An arginine on a loop stands out from the largely helical binding site on the target, a phage gp6-like head-tail connector protein from Pseudomonadota. The binder is an antibody Fv. All structures and outcomes here are computed predictions, untested by experiment.

Target sequence: MNLVTLEQAKEHLRVDGNDEDDLIQLKLDAAHEQAVQYLNRSVYDTQAEVDAAVDEDRPMVVNASVKTAILLTLGHLYANRETADIPDGARALLTPWRIHWGV

Starting design: VH: QVQLVQSGAEVKKPGASVKVSCKAFGYTFTDYWMHWVRQAPGQGLEWVGWISPDSGETNYAQKFQGRVTMTRDTSISTAYMELSRLRSDDTAVYYCARFDLLDHFADIWGQGTMVTVSS VL: DIQMTQSPSSVSASVGDRVTIACRASESDVNIINWYQQRPGKAPQLLIYANILLQSGVPSRFSGSGSGTDFTLTINSLQPEDFATYYCQQQDLYSATFGGGTKLEIK

The two are predicted to dock like this:
């Protein structure tokens, strides 16, 4: 299974048609990268992928909280909001799964 | 304190218009979208539309297209909703609500304005 | 058009009971749900956002769960002040769709 698909992204954004597909995919990729950077770990679709990820520090299988955080971040980026950080709701959803977090 | 304070109750006849105000306190008015939600007596919540106070952009529920106009005055941190060609089924409490930009939940609500439409 | 179906439409329960309220989205597998409480004669107040996150100041006896199309609000150890109507709302960038509401009556 894919983490968040373009079709799921378009459903979340309420976008009909395909005119913005490349732009939405770019922003979805950015939202994914921001989530992974905050988690400080790789996220995979399956346990088999996690098991194959040698030399990585605690890779994880994607869950509903990570997917929701990606969607919230995508919504922020799509509304033309520029930020170096993820939305507060997205951060709160990711925090229980984060490794090496600071205070 | 962050709060939204709405104008007082209105009694109108069918065919008239009503304009409800919503004044924001304790936060930067232009940083959040303002939504309007109504509730007929004994009924659930019904979304009417939103306005961006920064740009003035609006979006209305299709049921209200052509009858509702949302405006704002940023100099006094006030949003307005005007509903025209009133009918008896427009009788409701009208709320303004501030929506978080990122997660789109309503964290602050006005106290509500009762609009009664009767002959 | 997005449809949010809440069940039950009403429930009666005693102080101390556990109550569960359901919300189902009709059009999408990808939904984010907020929950509101409306006490009689008052404006709604946010309880839960992003499916599971408790708003500041909300007692921990309230919790949200679910993902995809099916979501629940749970109230553990019901208190007299929890007599209210509860609404789910689908998060949307450009609109707000509310469920029909669930009226909770305390005995």
């Amino acid at each position: 299974m894919n983490l968040v698909t373009l079709e799921q992204a378009k459903e979340h954004l309420r976008v009909d048609g395909n005119d913005e597909d490349d732009l939405i995919q770019l922003k979805l990729d950015a939202a994914h990268e921001q989530a992974v950077q905050y988690l400080n770990r790789s996220v995979y679709d399956t346990q088999a992928e996690v098991d194959a990820a040698v030399d990585e520090d605690r890779p994880m299988v994607v869950n509903a909280s990570v997917k929701t955080a990606i969607l919230l971040t995508l919504g922020h980026l799509y509304a033309n909001r520029e930020t170096a950080d993820i939305p507060d709701g997205a951060r709160a959803l990711l925090t229980p799964w984060r490794i090496h977090w600071g205070v | 304190q962050v709060q939204l304070v709405q104008s007082g109750a209105e009694v109108k006849k069918p065919g008239a218009s009503v304009k409800v105000s919503c004044k924001a306190f304790g936060y930067t008015f232009t940083d959040y979208w303002m939504h309007w939600v109504r509730q007929a007596p004994g009924q659930g919540l019904e979304w009417v539309g939103w306005i961006s106070p920064d740009s003035g952009e609006t979006n209305y529920a299709q049921k209200f297209q052509g009858r509702v106009t949302m405006t704002r005055d940023t100099s006094i941190s006030t949003a307005y909703m005007e509903l025209s060609r009133l009918r008896s089924d427009d009788t409701a409490v009208y709320y303004c609500a501030r929506f978080d930009l990122l997660d789109h939940f309503a964290d602050i609500w006005g106290q509500g304005t009762m609009v009664t439409v009767s002959s | 058009d997005i449809q949010m179906t809440q069940s039950p439409s009403s429930v009666s329960a005693s102080v101390g009971d556990r109550v569960t309220i359901a919300c189902r989205a009709s059009e999408s597998d990808v939904n984010i749900i907020n929950w509101y409480q409306q006490r009689p004669g008052k404006a709604p107040q946010l309880l839960i956002y992003a499916n599971i996150l408790l708003q500041s100041g909300v007692p921990s006896r309230f919790s949200g769960s679910g993902s995809g199309t099916d979501f629940t609000l749970t109230i553990n150890s019901l208190q007299p002040e929890d007599f209210a109507t509860y609404y789910c709302q689908q998060q949307d960038l450009y609109s707000a769709t509310f469920g029909g509401g669930t009226k909770l009556e305390i005995k």

Numbering is sequential along each chain rather than by an antibody scheme. Binder residues are marked VH or VL. At the start, the VL loops supply most of the contacts, including a salt bridge from VL Asp92 to that arginine, target Arg14.

## Mutant 1: VL 92

The mutant carrying VL Asp92 to Leu is predicted to bind far worse than the starting design. This CDR-L3 substitution removes the charge that pairs with target Arg14. No reliable bound arrangement emerges, so the contacts cannot tell whether losing aspartate or gaining leucine is responsible.

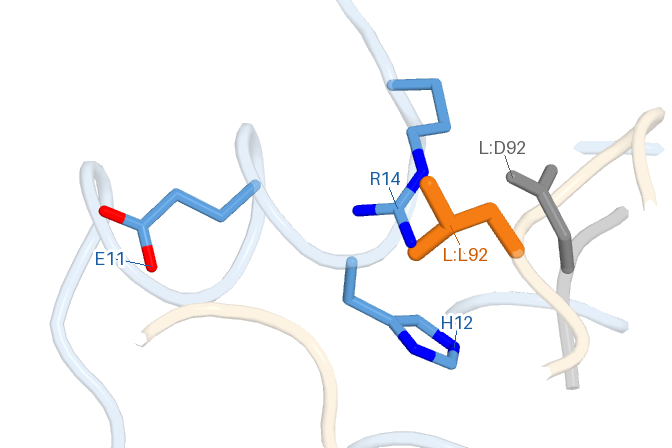
VL Asp92 (gray) to Leu (orange), overlaid on the earlier pose, with target Glu11, His12 and Arg14 in blue. Only one of the repeated predictions is pictured each time, with dashes for its possible hydrogen bonds; only those that persist from model to model count as bonds in the text.

## Mutant 2: VL 30

VL Val30 to Leu seems to help predicted binding and is carried forward. In CDR-L1, valine rests against target Gln8 and Leu71. Leucine keeps both and reaches target Val4 and Lys67, suggesting that its extra carbon fills this patch better. Nearby, VL Asp29 gains a hydrogen bond to target Gln8, while VL Ser28 loses one to target Glu11.

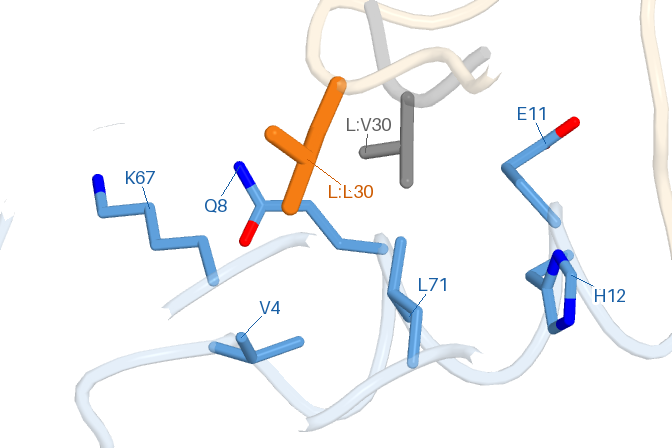
VL Val30 to Leu, with target Val4, Gln8, Lys67 and Leu71.

## Mutant 3: VL 50

When VL Ala50 to Met enters the best design so far, predicted binding declines sharply. The CDR-L2 alanine only grazes target Leu72 and Leu93. Methionine might be expected to close that gap, but the mutant cannot be placed with confidence, leaving the drop unexplained.

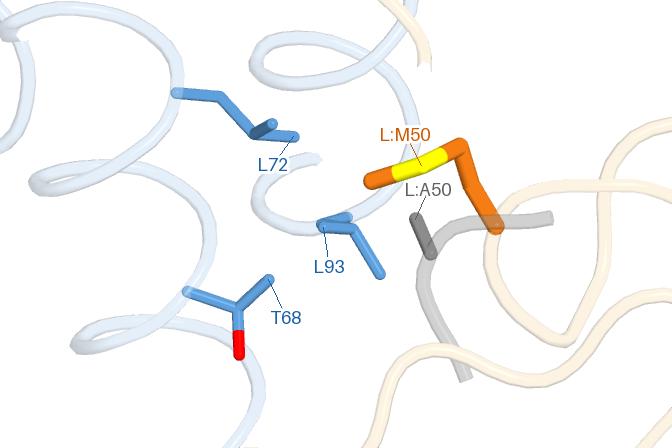
VL Ala50 to Met, with target Thr68, Leu72 and Leu93.

## Mutant 4: VH 102

With VH Leu102 to Glu, the binder roughly matches the best design so far in predicted binding, and the substitution is not kept. This CDR-H3 residue still lies against target His76 and Pro87. Glutamate adds a hydrogen bond to the backbone of target Asp88 but approaches its negative charge, so the effects may cancel.

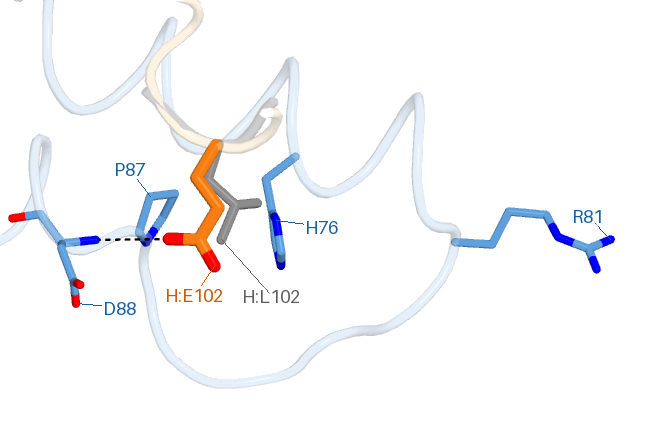
VH Leu102 to Glu, with target His76, Pro87 and Asp88.

## Mutant 5: VL 92

VL Asp92 to Ala seems to matter little for predicted binding, and aspartate stays. Alanine touches target Arg14 but gives up the salt bridge and a contact with target His12. New hydrogen bonds, from VL Gln90 to target Arg14 and VL Ser28 to target Glu11, may compensate. The salt bridge thus looks dispensable, and leucine's problem is more likely its nonpolar bulk.

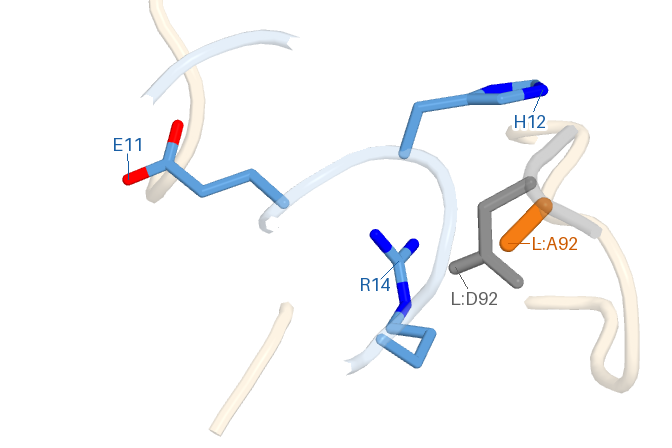
VL Asp92 to Ala, with target Glu11, His12 and Arg14.

## Mutant 6: VL 50

When VL Ala50 to Leu is introduced, predicted binding improves, giving the new best design so far. Leucine settles against target Leu72, Gly89 and Leu93, although VL Ile32 loses touch with target Thr68 and Leu72. Filling this hydrophobic gap probably helps, and methionine's result suggests that shape counts too.

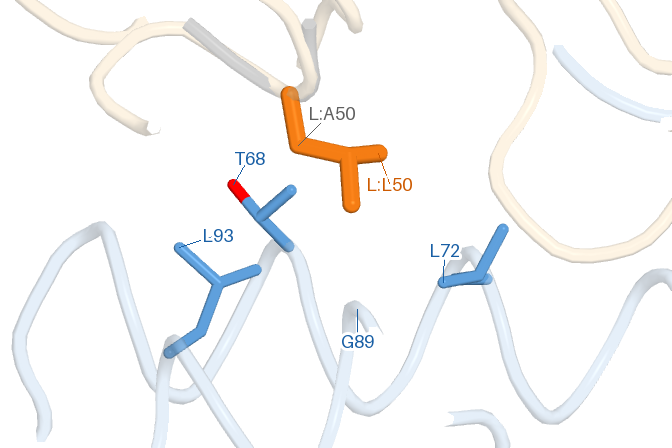
VL Ala50 to Leu, with target Leu72, Gly89 and Leu93.

## Mutant 7: VL 30

The mutant carrying VL Leu30 to Asn falls far short of the best design so far in predicted binding. Leucine lies against target Val4, Gln8, Lys67 and Leu71, whereas asparagine yields no dependable complex. The two are similar in size, which points to a polar amide being unwelcome on this patch.

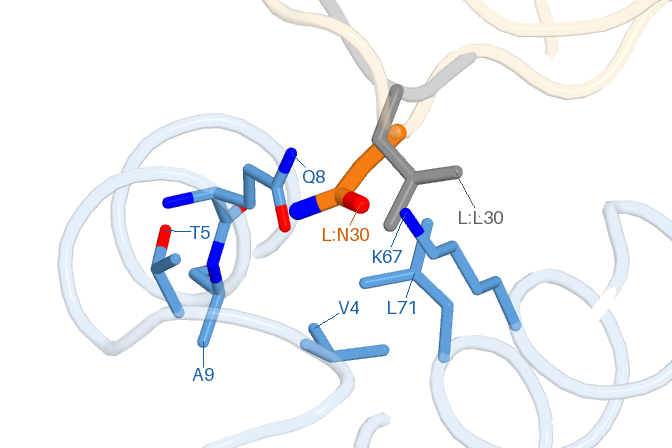
VL Leu30 to Asn, overlaid on the earlier pose, with target Val4, Gln8, Lys67 and Leu71.

## Mutant 8: VH 52, 101 and 102

Together, VH Ser52 to Asn, VH Leu101 to Trp and VH Leu102 to Glu seem to help predicted binding, and all are carried forward. VH 52, in CDR-H2, has no lasting target contact before or after. In CDR-H3, the broad tryptophan ring keeps target Arg81 and adds Ala79. Where leucine touches only target His76, glutamate also meets Pro87 and Asp88, with backbone hydrogen bonds involving His76 and Asp88, despite the latter's like charge. Glutamate alone is neutral in mutant 4, and no single substitution can take the credit.

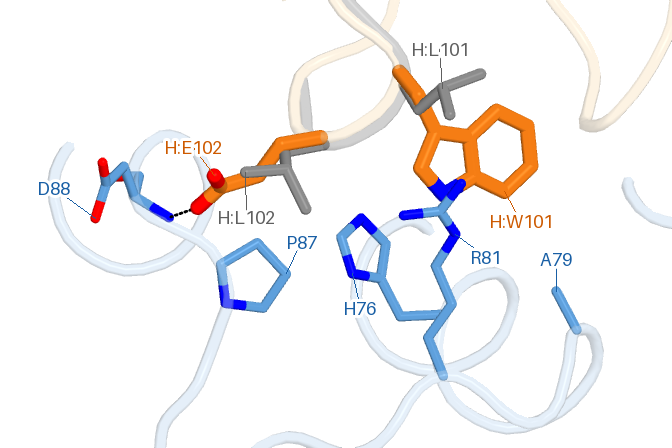
VH Leu101 to Trp and VH Leu102 to Glu, with target His76, Ala79, Arg81, Pro87 and Asp88.

## Mutant 9: VL 93

When VL Leu93 to Arg is introduced, predicted binding falls steeply. The CDR-L3 leucine nestles among target His12, Leu13, Gly75 and Tyr78, with a backbone hydrogen bond to His12. Arginine gives no trustworthy placement, plausibly because a long, charged side chain fits this largely nonpolar spot poorly.

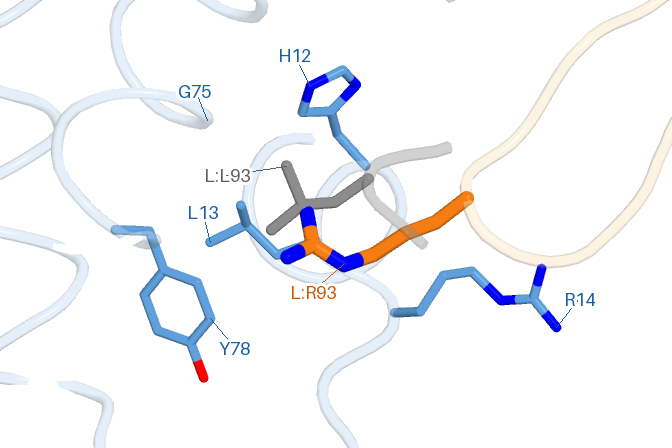
VL Leu93 to Arg, with target His12, Leu13, Gly75 and Tyr78.

## Mutant 10: VL 53

The binder carrying VL Leu53 to Val is predicted to underperform the best design so far. The CDR-L2 leucine spans target Gly89, Ala92 and Leu93, while valine reaches only the last. Its shorter reach likely explains the loss.

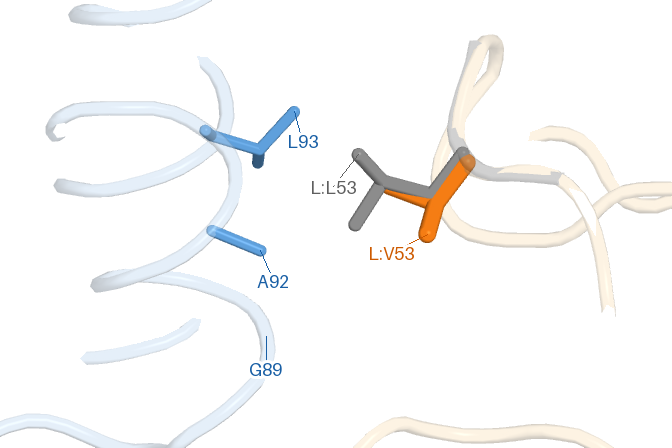
VL Leu53 to Val, with target Gly89, Ala92 and Leu93.

## Mutant 11: VL 50, 51 and 93

Combined, VL Leu50 to Phe, VL Asn51 to Asp and VL Leu93 to Ile seem to hurt predicted binding badly. They replace two well-packed leucines and an asparagine that hydrogen bonds to target Thr68. With no reliable complex, the effects of bulk, charge and branching cannot be separated.

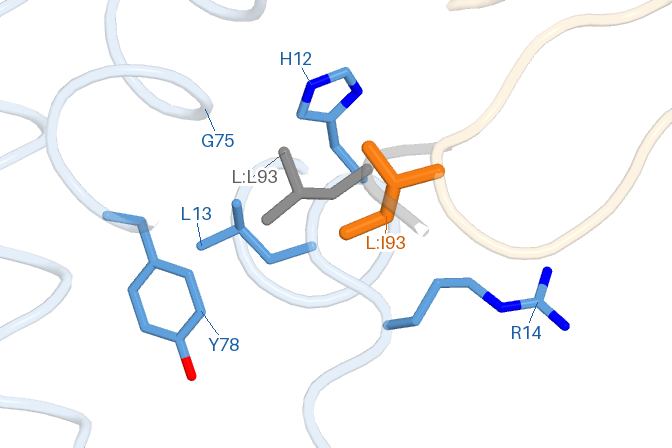
VL Leu93 to Ile, with target His12, Leu13, Gly75 and Tyr78.

## Mutant 12: VL 93

When VL Leu93 to Thr enters the best design so far, predicted binding declines. Threonine still touches target Leu13 and adds hydrogen bonds to His12, but no longer packs against target His12, Gly75 or Tyr78. The polar bonds apparently do not repay that loss, even with VL Tyr94 now meeting target Tyr78.

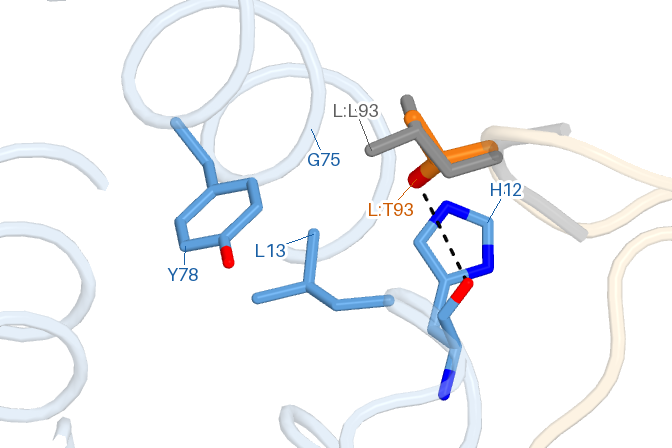
VL Leu93 to Thr, with target His12, Leu13, Gly75 and Tyr78.

## Mutant 13: VH 101, VL 30 and 50

The mutant carrying VH Trp101 to Thr, VL Leu30 to Val and VL Leu50 to Ala trails the best design so far by a wide margin in predicted binding. Threonine lets go of target Ala79 and Arg81, valine loses target Val4 and Lys67, and alanine merely brushes the surface. All three shrink, and each may contribute.

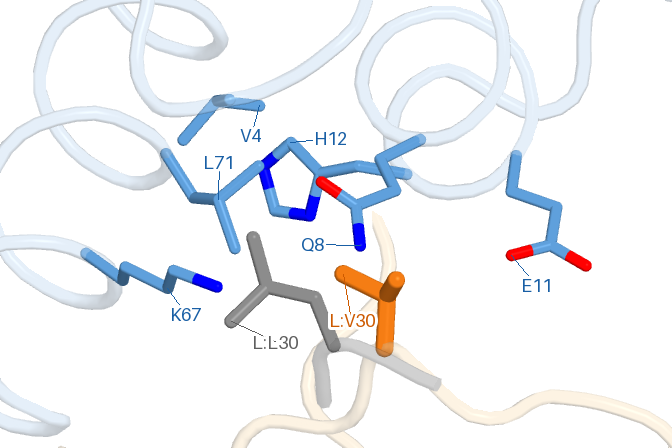
VL Leu30 to Val, with target Val4, Gln8, Lys67 and Leu71.

## Mutant 14: VL 53

VL Leu53 to Thr seems to hurt predicted binding severely, and no convincing complex forms. Threonine resembles valine in shape yet suffers a larger drop, suggesting that its hydroxyl is a further liability against nonpolar target Gly89, Ala92 and Leu93.

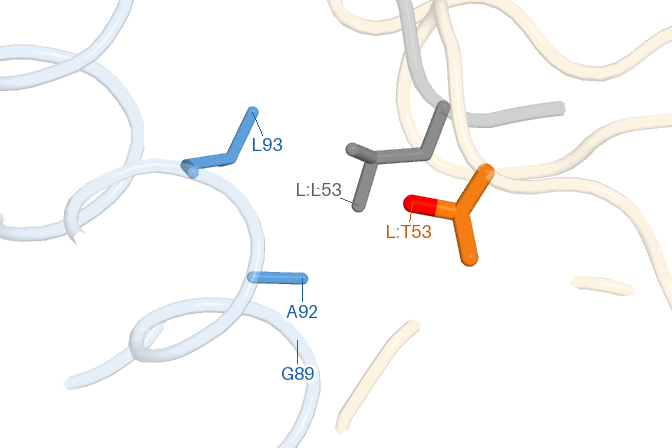
VL Leu53 to Thr, with target Gly89, Ala92 and Leu93.

## Mutant 15: VH 101, VL 30 and 93

When VH Trp101 to Leu, VL Leu30 to Val and VL Leu93 to Ile are introduced together, predicted binding drops sharply. Leucine loses target Ala79, valine loses target Val4 and Lys67, and isoleucine loses target His12 and Tyr78. All remain hydrophobic, so size and shape probably matter, though each substitution's share is unknown.

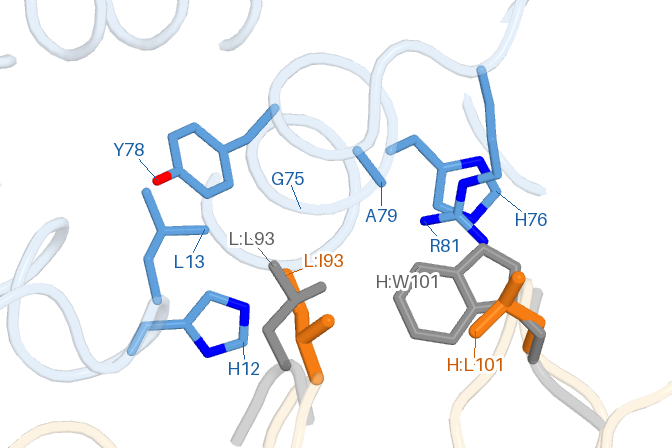
VL Leu93 to Ile and VH Trp101 to Leu, with target His12, Tyr78, Ala79 and Arg81.

## Mutant 16: VL 30

With VL Leu30 to Val alone, the binder is predicted to underperform the best design so far. Valine retains target Gln8, Lys67 and Leu71 but misses Val4. The decline is smaller than in mutants 13 and 15, implying that their other substitutions add to the damage.

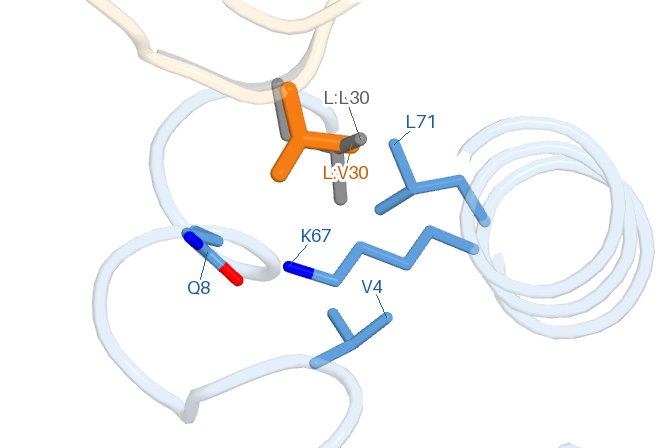
VL Leu30 to Val, with target Val4, Gln8, Lys67 and Leu71.

## Mutant 17: VH 103, VL 32 and 52

As a set, VH Asp103 to Tyr, VL Ile32 to Ser and VL Ile52 to Val seem to hurt predicted binding greatly. In CDR-H3, tyrosine touches target Asp88 and Gly89 but lacks aspartate's hydrogen bond to the Gly89 backbone. Serine in CDR-L1 loses target Leu71, and valine in CDR-L2 scarcely reaches target Leu93. Neighbouring hydrogen bonds also rearrange, so no one cause can be singled out.

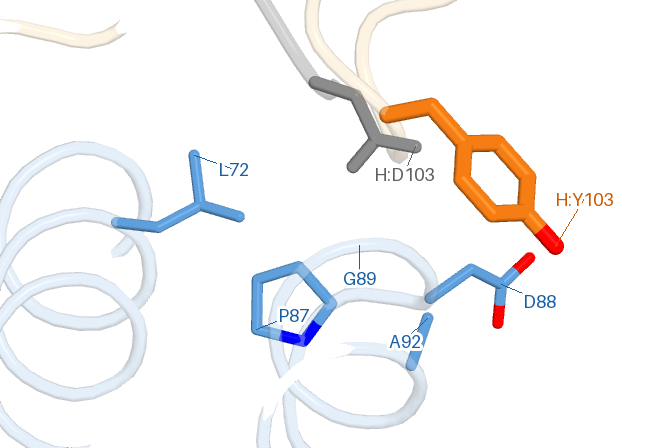
VH Asp103 to Tyr, with target Pro87, Asp88 and Gly89.

## Mutant 18: VL 50

When VL Leu50 to Ala is introduced by itself, predicted binding declines steeply. Alanine loses target Gly89 and only skims Leu72 and Leu93, while VH Glu102 stops packing against target His76 and Asp88. VL Ile32 regains target Thr68 and Leu72, apparently without making up the difference. The leucine may therefore also help seat CDR-H3.

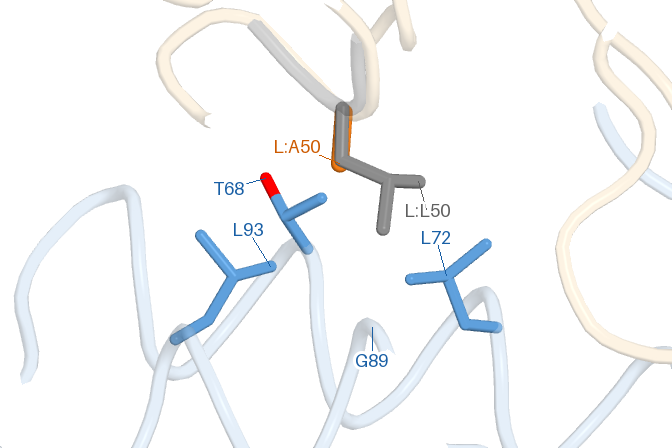
VL Leu50 to Ala, with target Thr68, Leu72, Gly89 and Leu93.

## What the predictions favor

The best design overall is mutant 8, which differs from the start by VH Ser52 to Asn, VH Leu101 to Trp, VH Leu102 to Glu, VL Val30 to Leu and VL Ala50 to Leu. It is predicted to bind far better than the start, with moderate confidence in the modelled interface.

Final design: VH: QVQLVQSGAEVKKPGASVKVSCKAFGYTFTDYWMHWVRQAPGQGLEWVGWINPDSGETNYAQKFQGRVTMTRDTSISTAYMELSRLRSDDTAVYYCARFDWEDHFADIWGQGTMVTVSS VL: DIQMTQSPSSVSASVGDRVTIACRASESDLNIINWYQQRPGKAPQLLIYLNILLQSGVPSRFSGSGSGTDFTLTINSLQPEDFATYYCQQQDLYSATFGGGTKLEIK

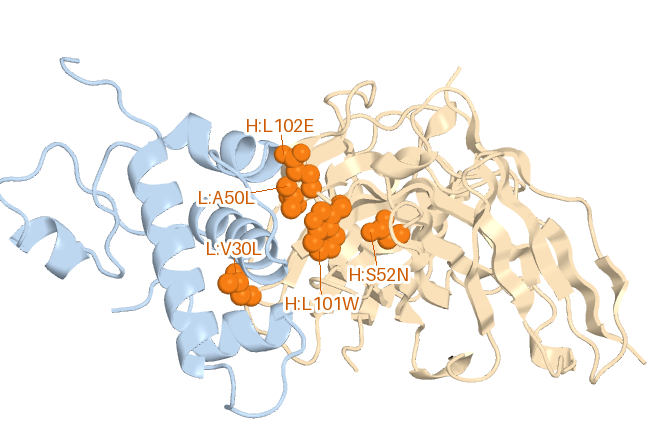
The final complex, with the target pale blue, the binder pale orange and the side chains that differ from the start as orange spheres.

The predictions favor an interface carried by four leucines. VL Leu30 bridges target Val4 and Leu71, VL Leu50 fills the space by target Leu72, Gly89 and Leu93, VL Leu53 covers target Gly89, Ala92 and Leu93, and VL Leu93 sits among target His12, Leu13, Gly75 and Tyr78. VH Trp101 and VH Glu102 extend the contact over target Ala79, Pro87 and Asp88, though they are favored only as part of a combined change. Beside target Arg14, VL 92 accepts aspartate or alanine.

The predictions argue against shortening any of the four leucines, against polar side chains at VL 30, 53 and 93, and against arginine at VL 93. They also reject methionine at VL 50 and leucine at VL 92, so hydrophobic bulk appears to help only where its shape fits the target.